A nanobody against a muconolactone isomerase domain-containing protein

The target, a muconolactone isomerase domain-containing protein or one domain of it, has this sequence: MKFLVIGHQTKAATEHRSQSNYLESSKEWVQTLKKNAKLESAYSFTDGGGLFIIDAASHEELTSILMSFPLSHLTKFSVQPLADFAATSDIIIEAIGGITDMHDHIFCK

The starting binder is this nanobody (VHH): QLQLVESGGGLVQAGGSMRLSCAASRNVRYFDMGWHRQAPGKQRELVAKILLDLPDYADSVKGRFTISRDNTKNTVYLQMNSLKVEDTAVYYCAAKNLHIGRTYWGQGTQVTVSS

Structure prediction before any mutation:
Amino acid sequence: MKFLVIGHQTKAATEHRSQSNYLESSKEWVQTLKKNAKLESAYSFTDGGGLFIIDAASHEELTSILMSFPLSHLTKFSVQPLADFAATSDIIIEAIGGITDMHDHIFCK
Amino acid sequence: QLQLVESGGGLVQAGGSMRLSCAASRNVRYFDMGWHRQAPGKQRELVAKILLDLPDYADSVKGRFTISRDNTKNTVYLQMNSLKVEDTAVYYCAAKNLHIGRTYWGQGTQVTVSS
Repeated sequence: MKFLVIGHQTKAATEHRSQSNYLESSKEWVQTLKKNAKLESAYSFTDGGGLFIIDAASHEELTSILMSFPLSHLTKFSVQPLADFAATSDIIIEAIGGITDMHDHIFCK
Repeated sequence: QLQLVESGGGLVQAGGSMRLSCAASRNVRYFDMGWHRQAPGKQRELVAKILLDLPDYADSVKGRFTISRDNTKNTVYLQMNSLKVEDTAVYYCAAKNLHIGRTYWGQGTQVTVSS
């Protein structure tokens, strides 16, 4: 399952990140997760914070992955589940077609 | 404080196997646990590390070494197979607390691979 995760830095996390060892730890975290197919993408926002596309087998695994992030206790995470665009579009198209067919059946003279 | 105690080192013939253990004095579930080694006259190098259950290996040991952990025993293991003379080094257990950015080191255990 894929998740969009946005990490928002708190003031406390910013003060800790002035020490370069947390940045190196974060780079190692990204590298390990990518090598194990748990992290698809990682980007920094140019004004602070970051974005991760995480592939986790469960919500519990996602939680464990996020709690292993350096300074996770000082980071606010926003999480959005992601679905395949084409598959989701096909589901919506099928559902709309069924509604349209019912509408045409009921209102067609 | 976190204390790390390595065990399992010694002398082994090339092609042989050896298992190193590192027992931590407390819970290390969210620590990045690893093994480093230092041969005489060389810099200490990363051998393997494990974050949660996600391993990462140096190219020189891929396919021969396996890192694993048992969180109920606060212990990390390094299974070393198909040992080569160039694997001879002092092996150090390392635990990195990613939340505070601090690395703890064991005292090291000697591994000697004879031809």

Numbering runs sequentially along each chain and follows no antibody scheme. The site is mostly helical and spans two stretches of the target, N21 to K38 and E61 to H73. It mixes hydrophobic residues such as W29, L33 and I65 with serines, asparagines and charged side chains. The binder meets it with all three of its binding loops, CDR1, CDR2 and CDR3.

All structures and effects on binding here are computed, and none has been tested experimentally. Each trial makes substitutions in the working design, the best binder so far, and is compared with it.

Trial 1 makes P55I in CDR2, where the proline's backbone hydrogen bonds to target N36. Adding P55I to the binder should make binding weaker, so the starting design stays. The backbone bond survives, but binder L52 loses contact with target S68, and binder D53 comes near the like-charged target E61. Proline restricts backbone rotation, so it may be holding the loop in shape.

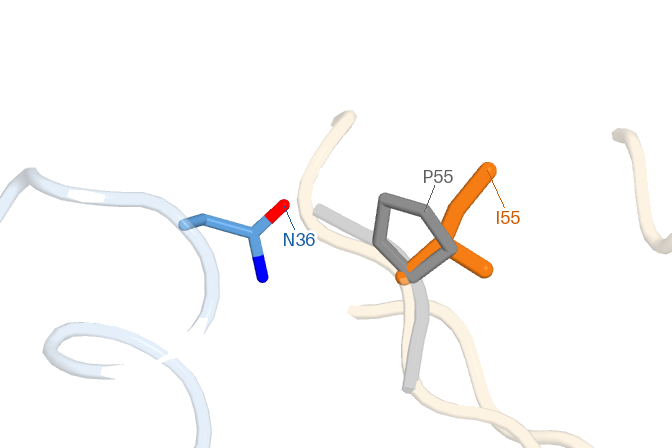
P55I is shown beside target N36, with the old side chain gray, the new one orange and the target blue. The close-ups each come from a single predicted structure, whose polar contacts are dashed; only those that persist from model to model count as bonds in the text.

Trial 2 is L52N+L98M. Binder L52 rests against target S64, I65 and S68, while L98 in CDR3 touches target P70. According to the prediction, the pair makes the binder far worse at holding the target. No reliable pose emerges to inspect. A polar amide may be a poor partner for target I65, although neither substitution is tested alone.

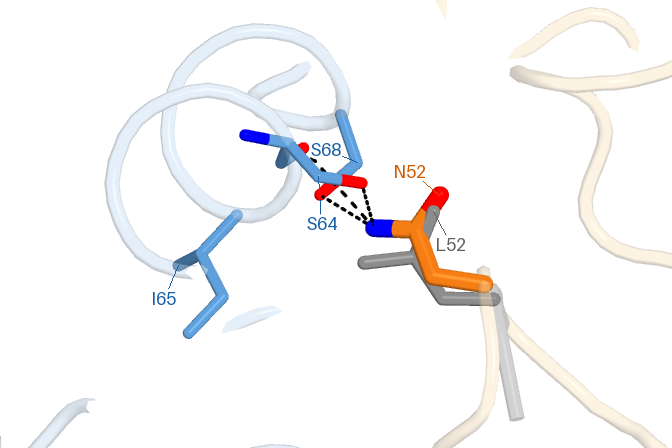
L52N is shown with target S64, I65 and S68.

Trial 3 is L54F+D56L, both in CDR2. L54 touches target N36 and K38, and D56 forms a salt bridge with target K35. The pair is predicted to be favorable for binding and enters the working design. F54 keeps the old contacts and also reaches target L33 and I65, while L56 gives up the salt bridge and lies against target Q31 and K35. The larger ring plausibly buries more hydrophobic surface, but either substitution could carry the gain.

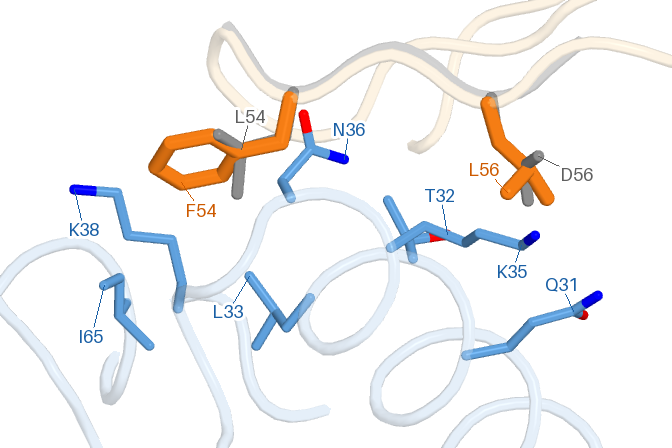
L54F+D56L is shown with target Q31, L33, K35, N36, K38 and I65.

Trial 4 makes G101Q in CDR3, where glycine only grazes target S25. Predicted binding by the variant surpasses that of the working design, and G101Q is carried forward. Glutamine lies against target N21 and Y22 and hydrogen bonds to S25, probably filling an underused polar patch. Elsewhere, binder H99 regains a hydrogen bond to target S72 lost in trial 3, and binder K96 loses its salt bridge to target E28.

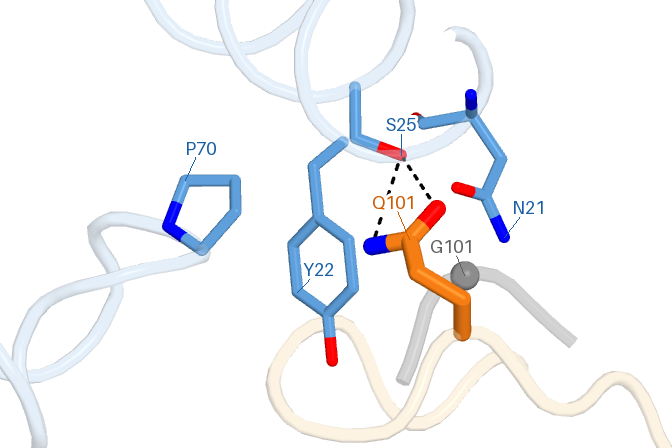
G101Q is shown with target N21, Y22, S25 and P70.

Trial 5 is H99Y+Q101Y. Binder H99 hydrogen bonds to target S72 and the backbone of M67 and F69, touches P70 and H73, and bonds through its own backbone to target Y22. Binder Q101 meets target N21, Y22 and S25. Adding both tyrosines should make binding much weaker. Y99 retains only target M67 and H73, and Y101 loses target Y22 and the bond to S25. The bulky rings seem to disrupt hydrogen bonding, and the return of binder K96's salt bridge does not compensate.

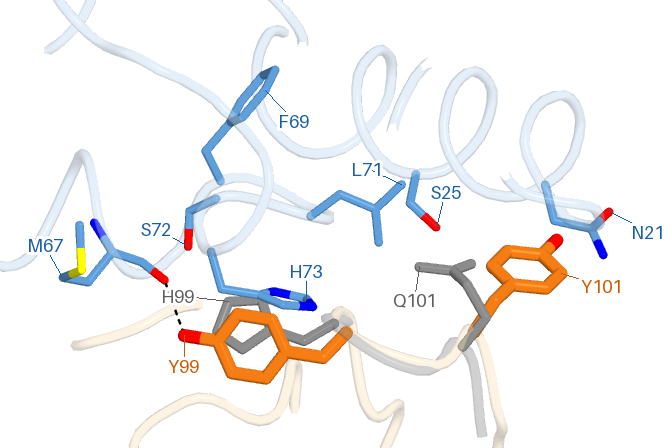
H99Y+Q101Y is shown with target N21, S25, M67, F69, S72 and H73.

Trial 6, F54K+H99L, replaces the ring lying against target L33, N36, K38 and I65, and the histidine bonded to target M67, F69 and S72. According to the prediction, this leaves the binder far worse at holding the target. Its placement becomes uncertain. A charge beside hydrophobic residues and the loss of side-chain hydrogen bonds are both plausible causes.

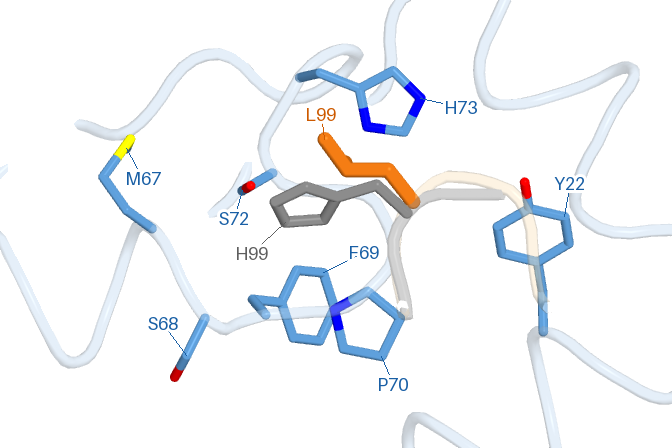
H99L is laid onto the earlier design's pose, near target M67, F69, P70, S72 and H73.

Trial 7 is L51N+P55N. Binder L51 sits against target W29, T32 and S68, and the backbone of P55 bonds to target N36. The pair is predicted to be strongly unfavorable for binding, and the modelled complex is unreliable. Asparagine probably covers the target's tryptophan poorly, and removing proline may also loosen CDR2.

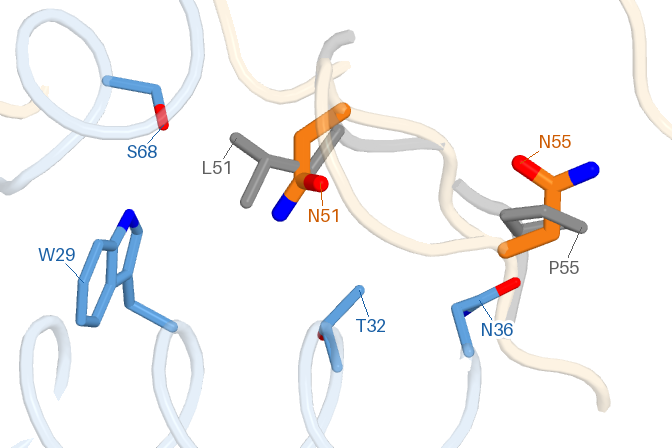
L51N+P55N is laid onto the earlier design's pose, near target W29, T32, N36 and S68.

Trial 8 makes P55Q alone, again at the backbone contact with target N36. Predicted binding by the variant trails that of the working design. The hydrogen bond persists, but binder L51 slips away from target T32. As with isoleucine, a nearby leucine loses a contact, which suggests that proline helps position its neighbors.

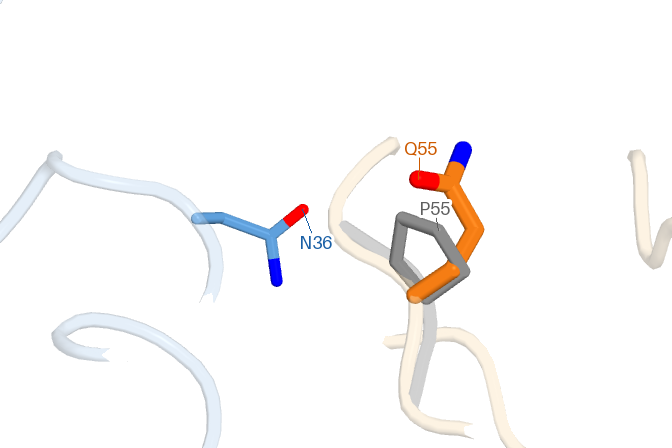
P55Q is shown with target N36.

Trial 9, P55G+L98R, changes that same proline and the leucine touching target P70. Adding the pair should make binding much weaker. G55 still bonds to target N36, while R98 keeps target P70, reaches W29 and hydrogen bonds to the backbone of S25. These contacts do not explain the loss. Glycine's flexibility or the cost of partly burying arginine's charge could be responsible.

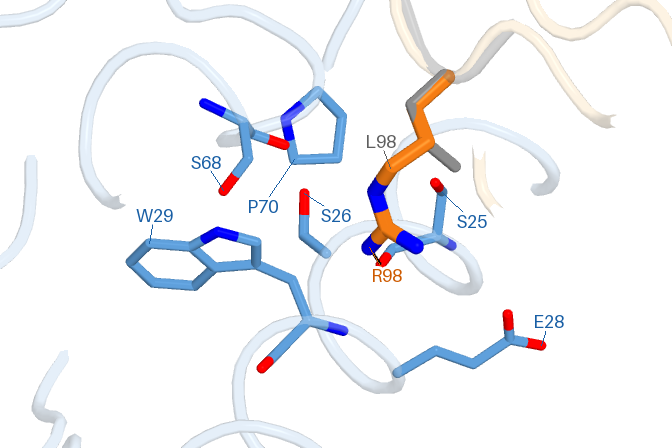
L98R is shown with target S25, E28, W29 and P70.

Trial 10 makes H99K, replacing the histidine that engages target Y22 and the stretch from M67 to H73. According to the prediction, the binder is about as good at holding the target as before, and the working design keeps histidine. Lysine preserves the hydrogen bonds and the contact with target H73, though not P70, and binder L51 loses target T32. Donating hydrogen bonds in the right places may matter more here than having a ring.

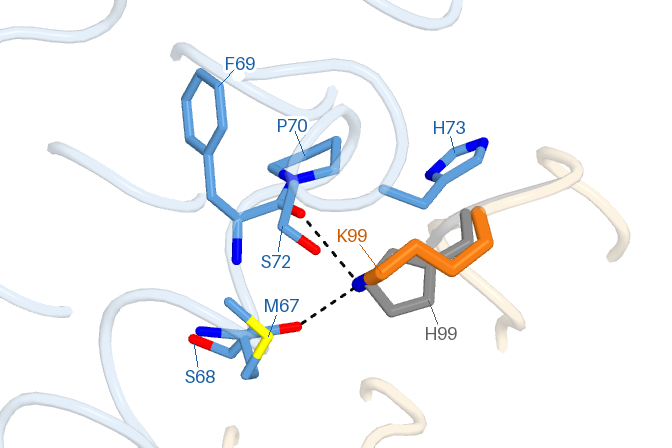
H99K is shown with target M67, F69, P70, S72 and H73.

Trial 11 is Y30K+L56P. Y30 in CDR1 lies across target S64, M67 and S68, and binder L56 touches target K35. The combination is computed to be highly unfavorable for binding, with no trustworthy pose. Lysine may fail to replace the ring's broad surface against the helix, or the new proline may distort CDR2.

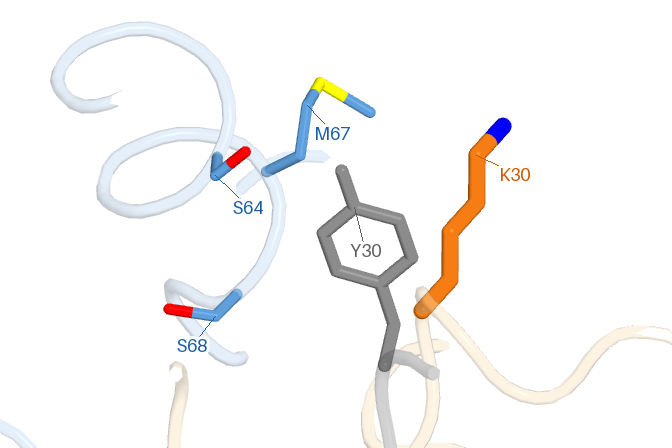
Y30K is shown with target S64, M67 and S68.

Trial 12, L51I+H99A, changes the leucine against target W29, T32 and S68 and the histidine bonded to target M67, F69 and S72. Predicted binding falls far behind that of the working design, and the new contacts cannot be assigned reliably. Alanine's side chain cannot hydrogen bond, which is a likely cost, but isoleucine branches closer to the backbone than leucine and may also fit poorly.

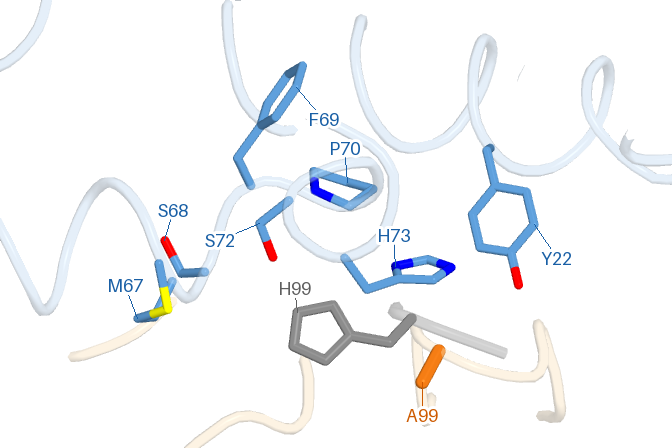
H99A is shown with target Y22, M67, F69, P70, S72 and H73.

Trial 13 makes Q101W, where glutamine touches target N21 and Y22 and bonds to S25. Adding Q101W to the binder should make binding weaker. Tryptophan rests on target N21, E24 and S25, but the hydrogen bond and the Y22 contact disappear. Binder K96 recovers its salt bridge to target E28. This patch appears to reward a well-placed amide more than bulk.

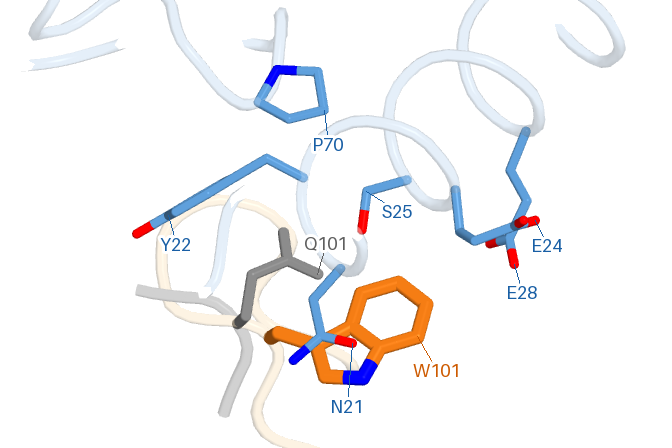
Q101W is shown with target N21, Y22, E24, S25 and E28.

Trial 14, F54L+Q101G, restores two starting residues, removing the ring that reaches target L33 and I65 and the amide bonded to target S25. According to the prediction, this makes the binder worse at holding the target. L54 touches only target N36 and K38, G101 hardly meets the surface, and binder H99 loses target P70 and H73. These losses apparently outweigh binder L56's added contacts with target Q31 and T32 and the restored salt bridge from binder K96.

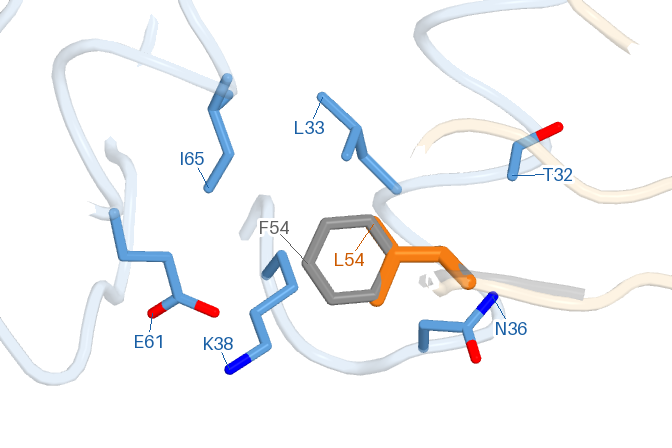
F54L is shown with target L33, N36, K38 and I65.

Trial 15 is F54Y+L98N. Binder F54 sits among target L33, N36, K38 and I65, and L98 touches target P70. The pair is predicted to be favorable for binding and joins the working design. Y54 keeps the ring's contacts and adds a hydrogen bond to target E61. N98 stays against target P70 and bonds to S25, while binder L51 gains target L33. Both substitutions add a polar interaction without giving up packing, so either or both may explain the gain.

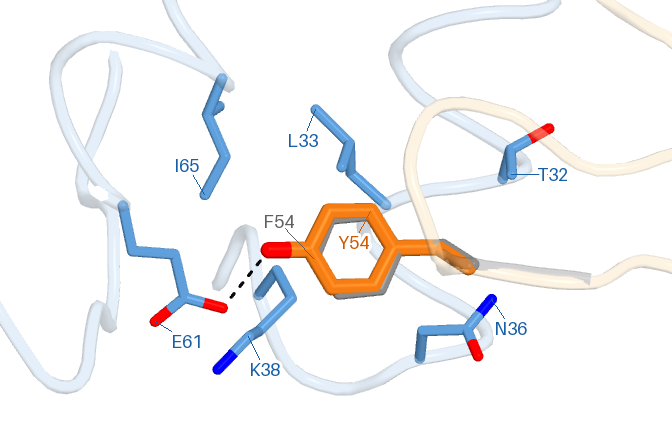
F54Y is shown with target L33, N36, K38, E61 and I65.

Trial 16, Y54A+L56D, replaces the tyrosine spanning target L33, I65 and E61, and the leucine against target K35. Predicted binding by the variant trails that of the working design by a wide margin, and no dependable pose is found. Since the starting design accommodates D56, losing the ring is the likelier cause, though it is not isolated here.

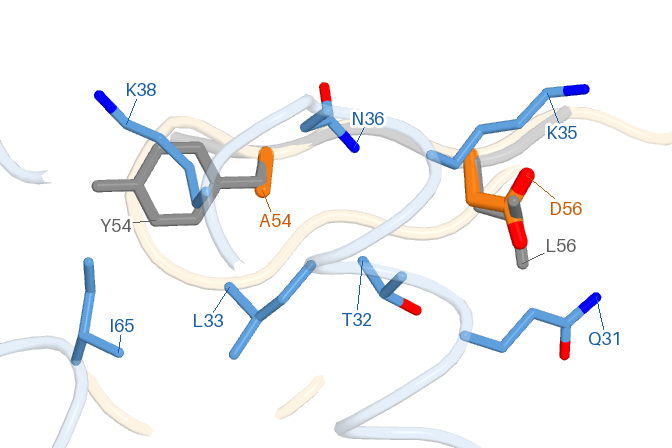
Y54A+L56D is laid onto the earlier design's pose, near target L33, K35, N36, K38 and I65.

Trial 17 is L51W+Q101S. Binder L51 now touches target W29, T32 and L33, and Q101 still meets target N21, Y22 and S25. Adding the pair should make binding much weaker, and the binder can no longer be placed with confidence. Tryptophan may crowd the target helix, while serine may be too short to reach glutamine's partners.

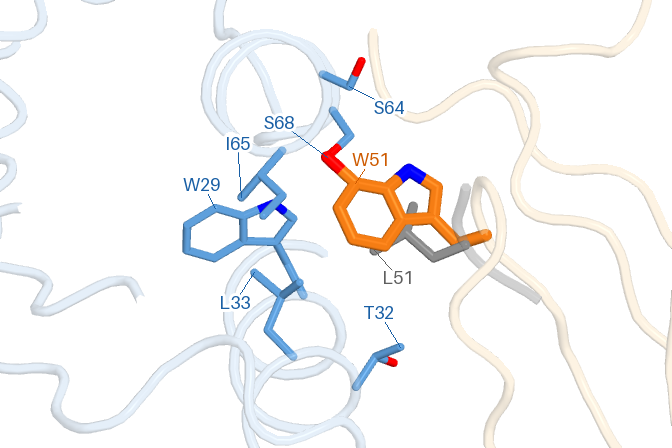
L51W is shown with target W29, T32, L33, I65 and S68.

The best design overall carries L54Y+D56L+L98N+G101Q, accumulated in trials 3, 4 and 15. Its interface is modelled with confidence, and it is predicted to bind far better than the starting design.

Its sequence is: QLQLVESGGGLVQAGGSMRLSCAASRNVRYFDMGWHRQAPGKQRELVAKILLDYPLYADSVKGRFTISRDNTKNTVYLQMNSLKVEDTAVYYCAAKNNHIQRTYWGQGTQVTVSS

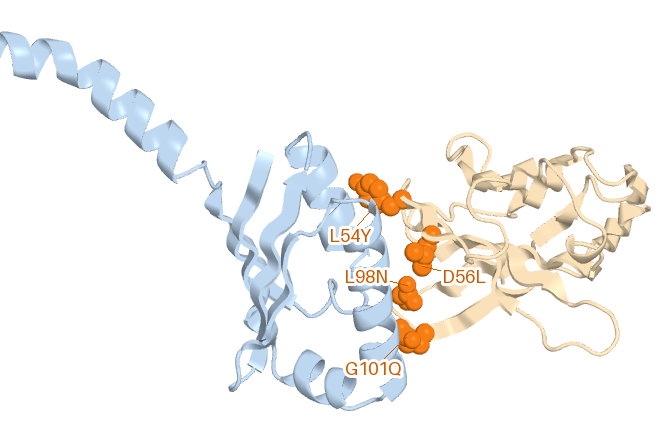
The whole final complex is shown with the target pale blue, the binder pale orange and the side chains that differ from the start as orange spheres.

Against this target, the predictions favor a binder with hydrophobic packing from CDR1 and CDR2 and hydrogen bonds from CDR3. Binder position 54 suits an aromatic ring that reaches target L33 and I65, with tyrosine also bonding to E61. The favored designs keep leucine at 51 against target W29, leucine at 52 against target I65, and tyrosine at 30 over target M67, although these positions are only changed in pairs. Proline is preferred at 55, probably for loop shape, and leucine serves at 56 without a salt bridge.

In CDR3, the predictions favor glutamine at 101 and accommodate asparagine at 98, both bonding to target S25. Position 99 suits a donor, histidine or lysine, that reaches target S72 and the backbone of M67 and F69. They argue against replacing binder P55 or putting a large aromatic at 101 and, less certainly, against polar or differently shaped residues at 51 and 52, or a small or charged one at 54. Extra contacts alone are a poor guide, since every variant that restores the salt bridge from binder K96 to target E28 is still predicted to bind more weakly than the working design.